# Designing a minibinder for a UspA domain-containing protein

The target is a UspA domain-containing protein.

Target sequence: MSVVLGYDESPGAERALRVALEVATAFGEPLVLVYGAAAPGATGEEYRAHREAVLQAGRAALARAVEAADEAGVPSTVEVVDDKPAQALLAAAERHSARVIIVGSWGDSPIRGALLGSTPHKLLHLSPVPVLCVPTEDGP

Starting binder: HEVIIVIVSDNPIEMLEELIEFLKKNPPREYEYIRAFVIPGGLIIAFKYPKSEEERKELIELLEVLLEIFKARQ

Folding the sequences together gives this model.
Amino acid sequence: MSVVLGYDESPGAERALRVALEVATAFGEPLVLVYGAAAPGATGEEYRAHREAVLQAGRAALARAVEAADEAGVPSTVEVVDDKPAQALLAAAERHSARVIIVGSWGDSPIRGALLGSTPHKLLHLSPVPVLCVPTEDGP
Amino acid sequence: HEVIIVIVSDNPIEMLEELIEFLKKNPPREYEYIRAFVIPGGLIIAFKYPKSEEERKELIELLEVLLEIFKARQ
């Protein structure tokens, strides 16, 4: 079994990473790092240039997460996917027999407790395994 | 029927303890519900009600680990 983490460079991603590493350590399980981003509706040449920039940023962000996993003694696997985050996470969870999917709260989303962007909302309905959404701010 | 229940609590430790106790006292049953709990700071955990002893044990173990993580950070 594994712990699946949706990781981007959003404000909540570092807290979500720490929680995911603690969970993976507690179970002695590997961490699967997923970065999924689809280009925003554009096609053609603009899409390709934007897509490459997004994938490059994803690889850089995941490299830092891999370093954190190595320092924690947690084996990790990296998946950078040109797809919407929810689909990328669900596919990874199935492929790696995830115990839990962990995500940050999608940037600045948690203002009115409303909350969840479309990706976490889809995960709550579609995921066959527990989903944990970690807030972007340190709470009490 | 699938139902998502969102509960907001000021005390994530109490909420996790109550959820763990609830799962320990209630046997597995055929899946009928999705449950979601909102913990202070916007933390949300969502899961389907366990339909086997194995699933129930795995969920309780996950919640117990989360409880210890939150206790350590207070």

All structures and binding effects described here are computed predictions, not measurements.

## The second helix and third strand

Problem: How does the starting binder respond to Glu58 to Gly, Val65 to Asp and Arg73 to Lys?

Solution: It scores far below the start, with no reliable placement on the target. Originally, Glu58 touches target Met1, Arg73 forms a salt bridge with target Glu22, and Val65 rests against target Val23, Ala26 and Phe27. Aspartate's charge probably suits that nonpolar patch poorly.

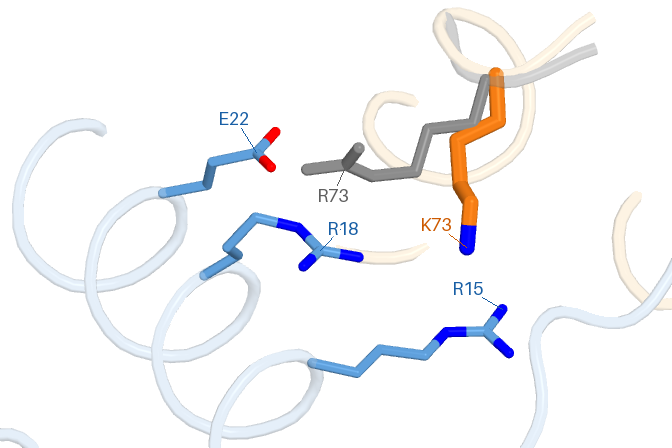
Arg73 to Lys, overlaid on the earlier pose near target Arg15, Arg18 and Glu22, with the old side chain gray, the new orange and target residues blue. Dashes in these pictures mark polar contacts in a single prediction; the text follows the consensus of the predictions, so the two can differ.

Problem: What about Ile4 to Tyr, Leu62 to Glu and Leu66 to Gln?

Solution: The calculation strongly disfavors them and finds no dependable pose. In the start, Ile4 meets target His125, while the helix leucines cover target Val100, Pro130 and Leu132. Burying polar groups there is likely costly.

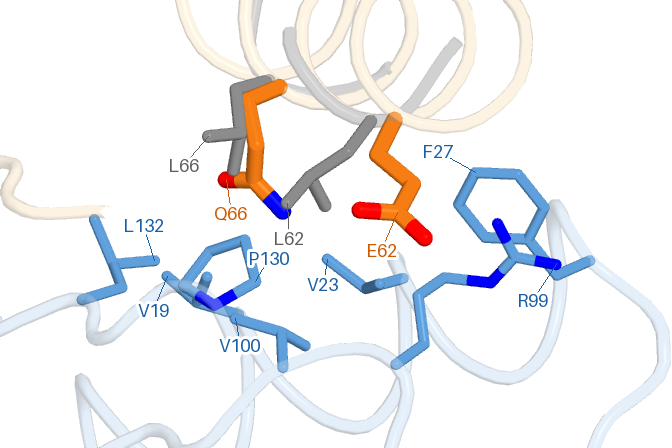
Leu62 to Glu and Leu66 to Gln, overlaid on the earlier pose near target Val100, Pro130 and Leu132.

Problem: How do Ala46 to Phe and Lys48 to Pro fare on the third strand?

Solution: The pair scores above the start and becomes the running best. Phe46 keeps alanine's backbone hydrogen bond to target Val131 and extends its packing from target Leu124 to Leu123 and Val131. Pro48 rests on target Pro128, whereas lysine only grazes target Ser127. Either added nonpolar contact could be responsible.

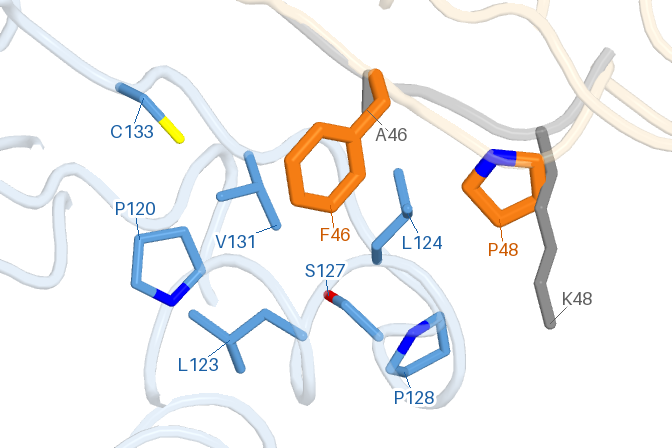
Ala46 to Phe and Lys48 to Pro, with target Leu123, Leu124, Pro128 and Val131.

Problem: What follows from Leu43 to Phe, Phe46 to Trp and Val65 to Ala?

Solution: The variant scores below the running best. Trp46 retains the packing and adds a hydrogen bond to the backbone of target Leu123. However, position 43 trades target Leu132 for Arg15 and Val134, and position 65 loses target Ala26, which may outweigh that bond.

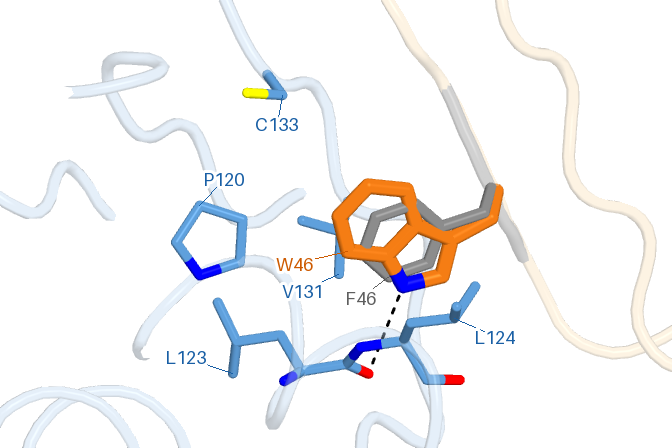
Phe46 to Trp, with target Leu123, Leu124 and Val131.

Problem: What happens with Pro48 to Lys and Leu62 to Tyr?

Solution: A much weaker binder is expected, and its position is uncertain. The proline that meets target Pro128 is gone, and tyrosine may fit poorly in leucine's place among target Phe27, Val100 and Pro130.

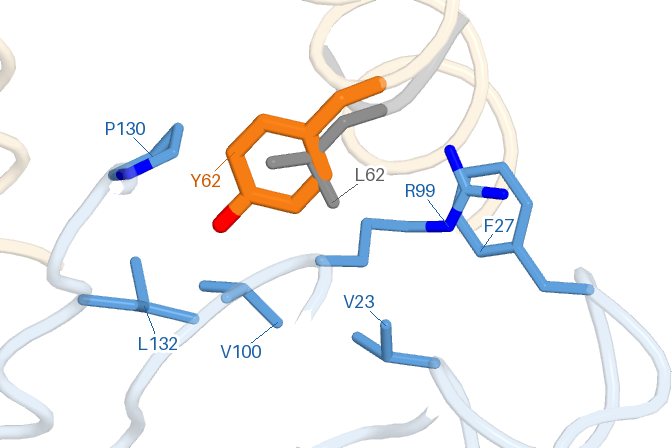
Leu62 to Tyr, with target Phe27, Val100 and Pro130.

## Along the second helix

Problem: How do Ile69 to Gln and Arg73 to Lys compare with the running best?

Solution: They score far below it. Position 69 keeps target Glu22 but loses target Val23. Lys73 preserves arginine's charge but not its salt bridge to target Glu22, suggesting that side-chain geometry matters too.

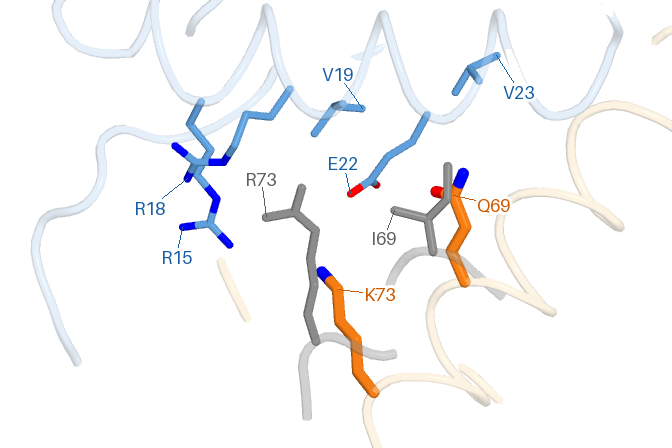
Ile69 to Gln and Arg73 to Lys, with target Arg18, Glu22 and Val23.

Problem: What do Leu59 to Trp, Val65 to Tyr and Ile69 to His do?

Solution: They are heavily disfavored by the calculation. Trp59 still meets target Pro130 and Tyr65 adds target Val23, but His69 loses that valine and only brushes target Glu22. Binder Glu61 also leaves target Phe27. The rings may disturb how the helix sits.

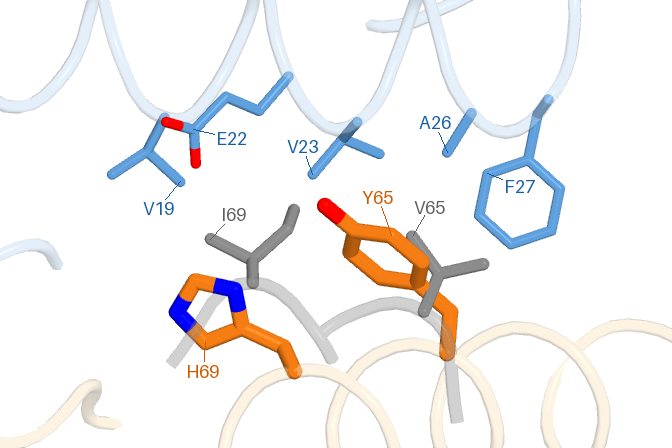
Val65 to Tyr and Ile69 to His, with target Glu22, Val23, Ala26 and Phe27.

## The paired strands and their neighbors

Problem: Where do Phe46 to Ile and Phe47 to Tyr leave the design?

Solution: It scores far below the running best. Ile46 keeps the backbone bond but no longer reaches target Leu123, a plausible cost. Tyr47 touches target Pro130 just as phenylalanine does, so the contacts reveal nothing about its hydroxyl.

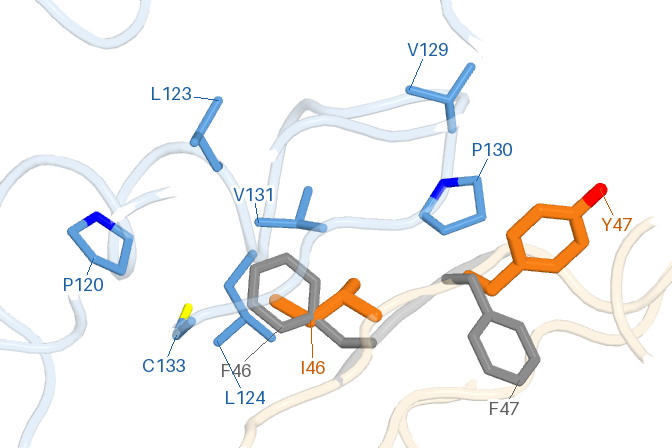
Phe46 to Ile and Phe47 to Tyr, with target Leu123, Leu124 and Pro130.

Problem: What is the effect of Ile45 to Ser and Phe46 to Ser?

Solution: Weaker binding is predicted. Position 45 nearly loses target Leu132, and position 46 stops packing against target Leu123 and Val131. New contacts, including a hydrogen bond from binder Arg35 to the backbone of target Leu124, apparently cannot replace the lost hydrophobic surface.

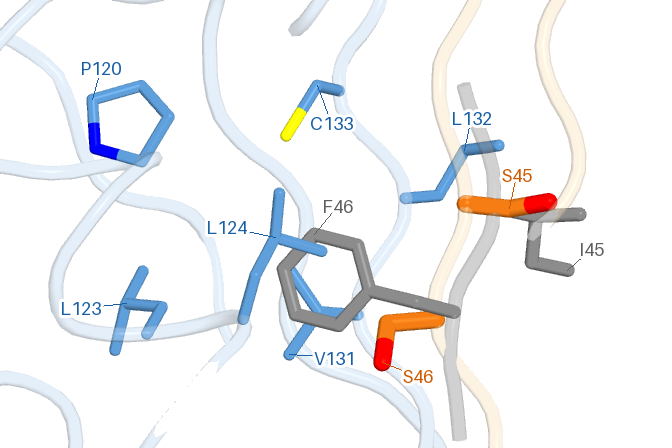
Ile45 to Ser and Phe46 to Ser, with target Leu123, Val131 and Leu132.

Problem: How does a trial of Pro48 to Met and Leu59 to Val turn out?

Solution: The calculation disfavors it. Met48 gives up target Pro128 for a glancing contact with target Ser127, and the shorter Val59 hardly reaches target Pro130. Both seem to loosen the fit against this target loop.

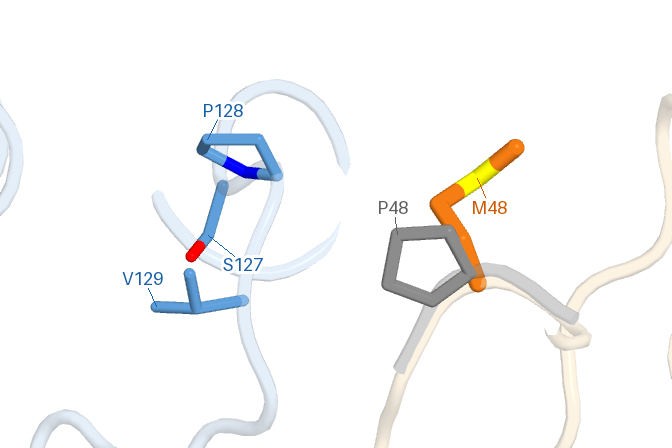
Pro48 to Met, with target Ser127, Pro128 and Val129.

Problem: And Phe46 to Tyr, Phe47 to Trp and Ile69 to Arg?

Solution: This variant scores far below the running best and cannot be placed reliably. The replaced residues touch nonpolar groups, including target Leu123, Pro130 and Val23 respectively, where extra bulk and polarity may be hard to accommodate.

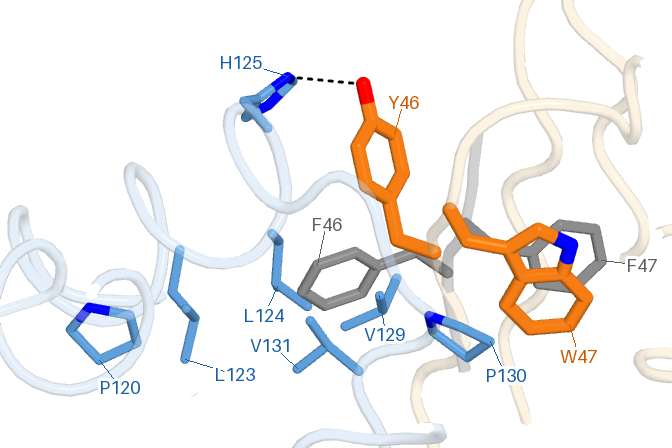
Phe46 to Tyr and Phe47 to Trp, with target Leu123, Leu124 and Pro130.

Problem: What comes of Gly42 to Pro, Phe46 to Val and Arg73 to Ile?

Solution: The design is expected to be a weaker binder. Pro42 settles against target Pro135, which glycine only skims. Yet Val46 loses packing with target Leu123 and Val131, and Ile73 cannot form the salt bridge to target Glu22. These losses probably dominate.

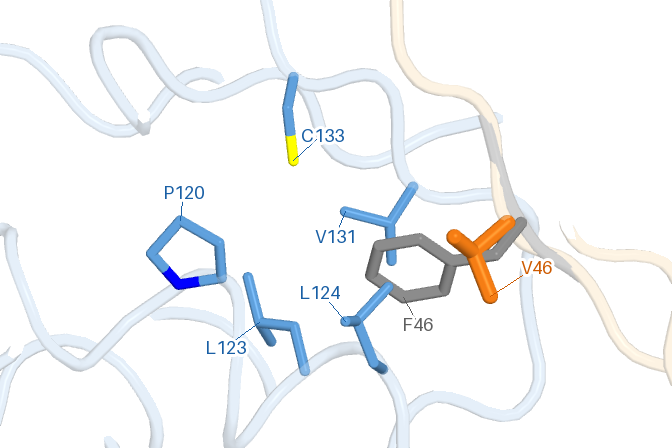
Phe46 to Val, with target Leu123, Leu124 and Val131.

## The interface center and its surroundings

Problem: How does the design fare with Pro12 to Ala, Glu54 to Lys and Leu66 to Phe?

Solution: It is favored by the calculation, and all three substitutions join the running best. Phe66 keeps leucine's contact with target Leu132 and also reaches target Val23. Binder Val65 gains that valine too, and binder Leu62 gains target Arg99. Fuller packing is a plausible cause, though positions 12 and 54, without lasting target contacts before or after, could contribute indirectly.

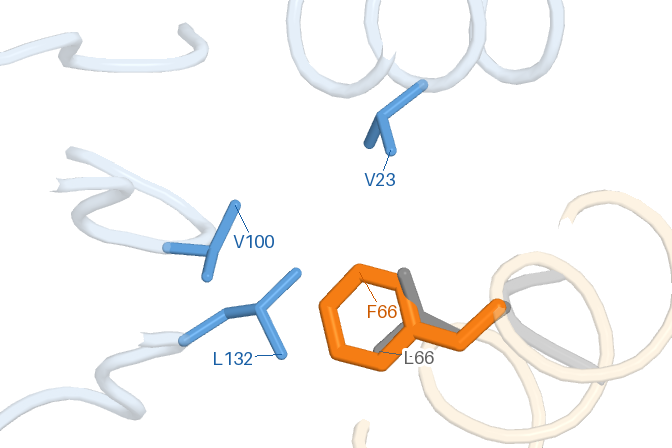
Leu66 to Phe, with target Val23, Val100 and Leu132.

Problem: What results from Asp10 to Lys and Phe46 to Gly?

Solution: The pair scores below the running best. Neither residue at loop position 10 engages the target steadily. Gly46 keeps the backbone bond but loses all packing, and binder Arg35 leaves target Leu124. Strand pairing alone appears less effective than pairing backed by the ring.

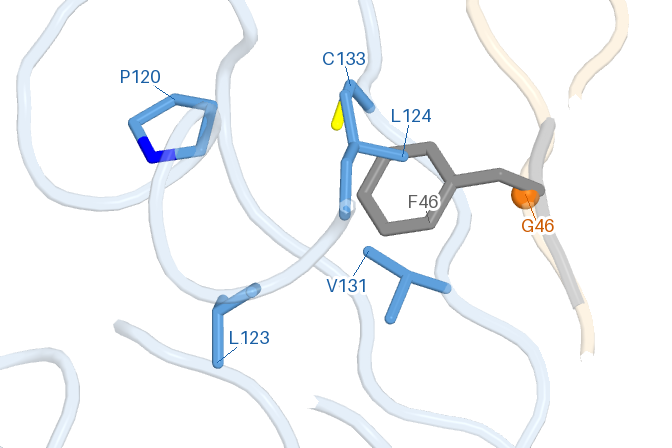
Phe46 to Gly, with target Leu123, Leu124, Val131 and Cys133.

Problem: How about Ile4 to Thr in the first strand and Pro40 to Lys in a loop?

Solution: The calculation disfavors them. Neither position holds a steady target contact in either design, so the contacts do not explain this result.

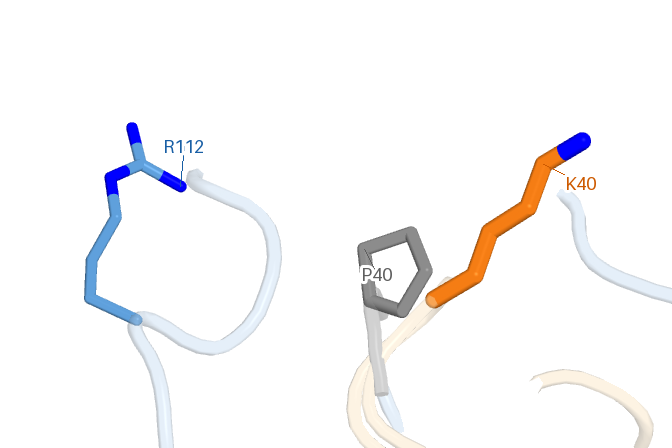
Pro40 to Lys, with target Arg112.

Problem: What do Tyr33 to Leu and Phe46 to Met bring?

Solution: Much weaker binding is predicted. On the second strand, Leu33 lacks tyrosine's hydrogen bond to the backbone of target Ser127. The flexible Met46 keeps target Leu124 and Val131 but loses target Leu123 and Cys133. Both substitutions may contribute.

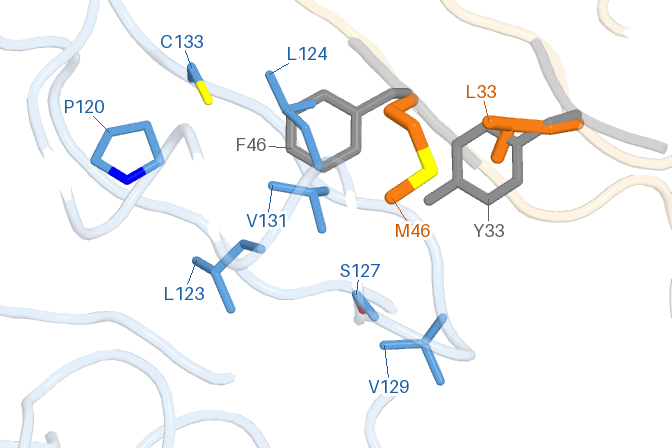
Tyr33 to Leu and Phe46 to Met, with target Leu123, Ser127 and Cys133.

Problem: How do Ile45 to Trp and Val65 to Lys perform?

Solution: They score far below the running best. Trp45 spreads from target Leu132 onto Val100 and Pro130, and binder Glu61 gains a salt bridge to target Arg99. But Lys65 loses target Val23 and Ala26, and binder Arg35 loses target Leu124. Charge beside a nonpolar patch, or crowding by tryptophan, may outweigh the gains.

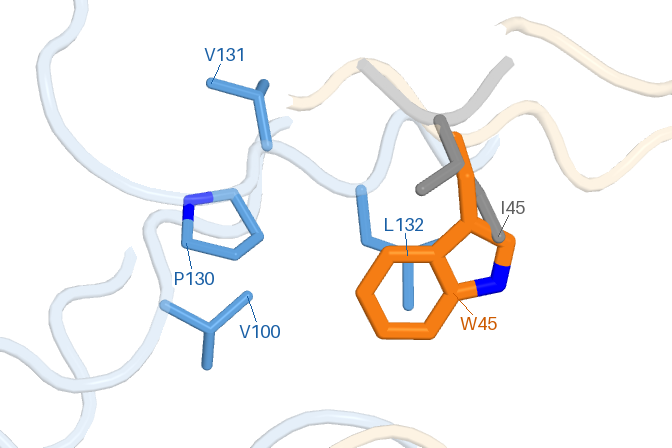
Ile45 to Trp, with target Val100, Pro130 and Leu132.

## The whole interface

The overall best design scores far above the start and has a confidently predicted interface. It carries Pro12 to Ala, Ala46 to Phe, Lys48 to Pro, Glu54 to Lys and Leu66 to Phe.

Final binder: HEVIIVIVSDNAIEMLEELIEFLKKNPPREYEYIRAFVIPGGLIIFFPYPKSEKERKELIELLEVFLEIFKARQ

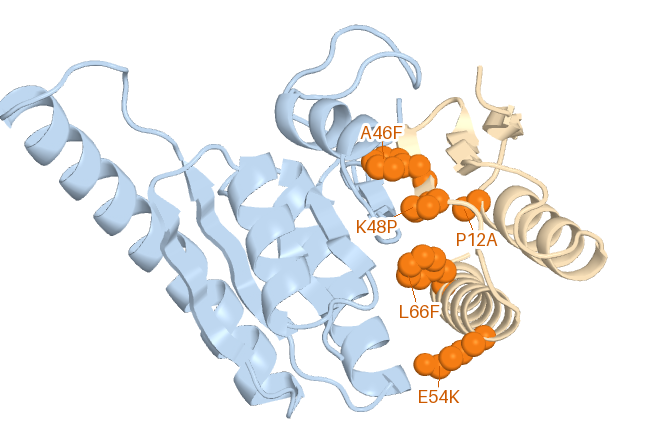
The final complex, with the target pale blue, the binder pale orange and side chains that differ from the start as orange spheres.

Because every trial combines substitutions, preferences at single positions are inferences. The predictions favor a binder strand whose positions 44 and 46 pair with the backbone of target Cys133 and Val131. Phe46 suits the patch around target Leu123 and Leu124, nonpolar Leu43, Ile45 and Phe47 cover target Leu132 and Pro130, and Pro48 meets target Pro128. Nearby, Tyr33 supplies a hydrogen bond to target Ser127.

On the binder's helix, the predictions favor a hydrophobic face of Leu59, Leu62, Val65, Phe66 and Ile69 against target Val23, Ala26, Phe27, Val100, Pro130 and Leu132. They argue against polar or charged residues on that face, against replacing Phe46, and against assuming that a larger ring always fits better.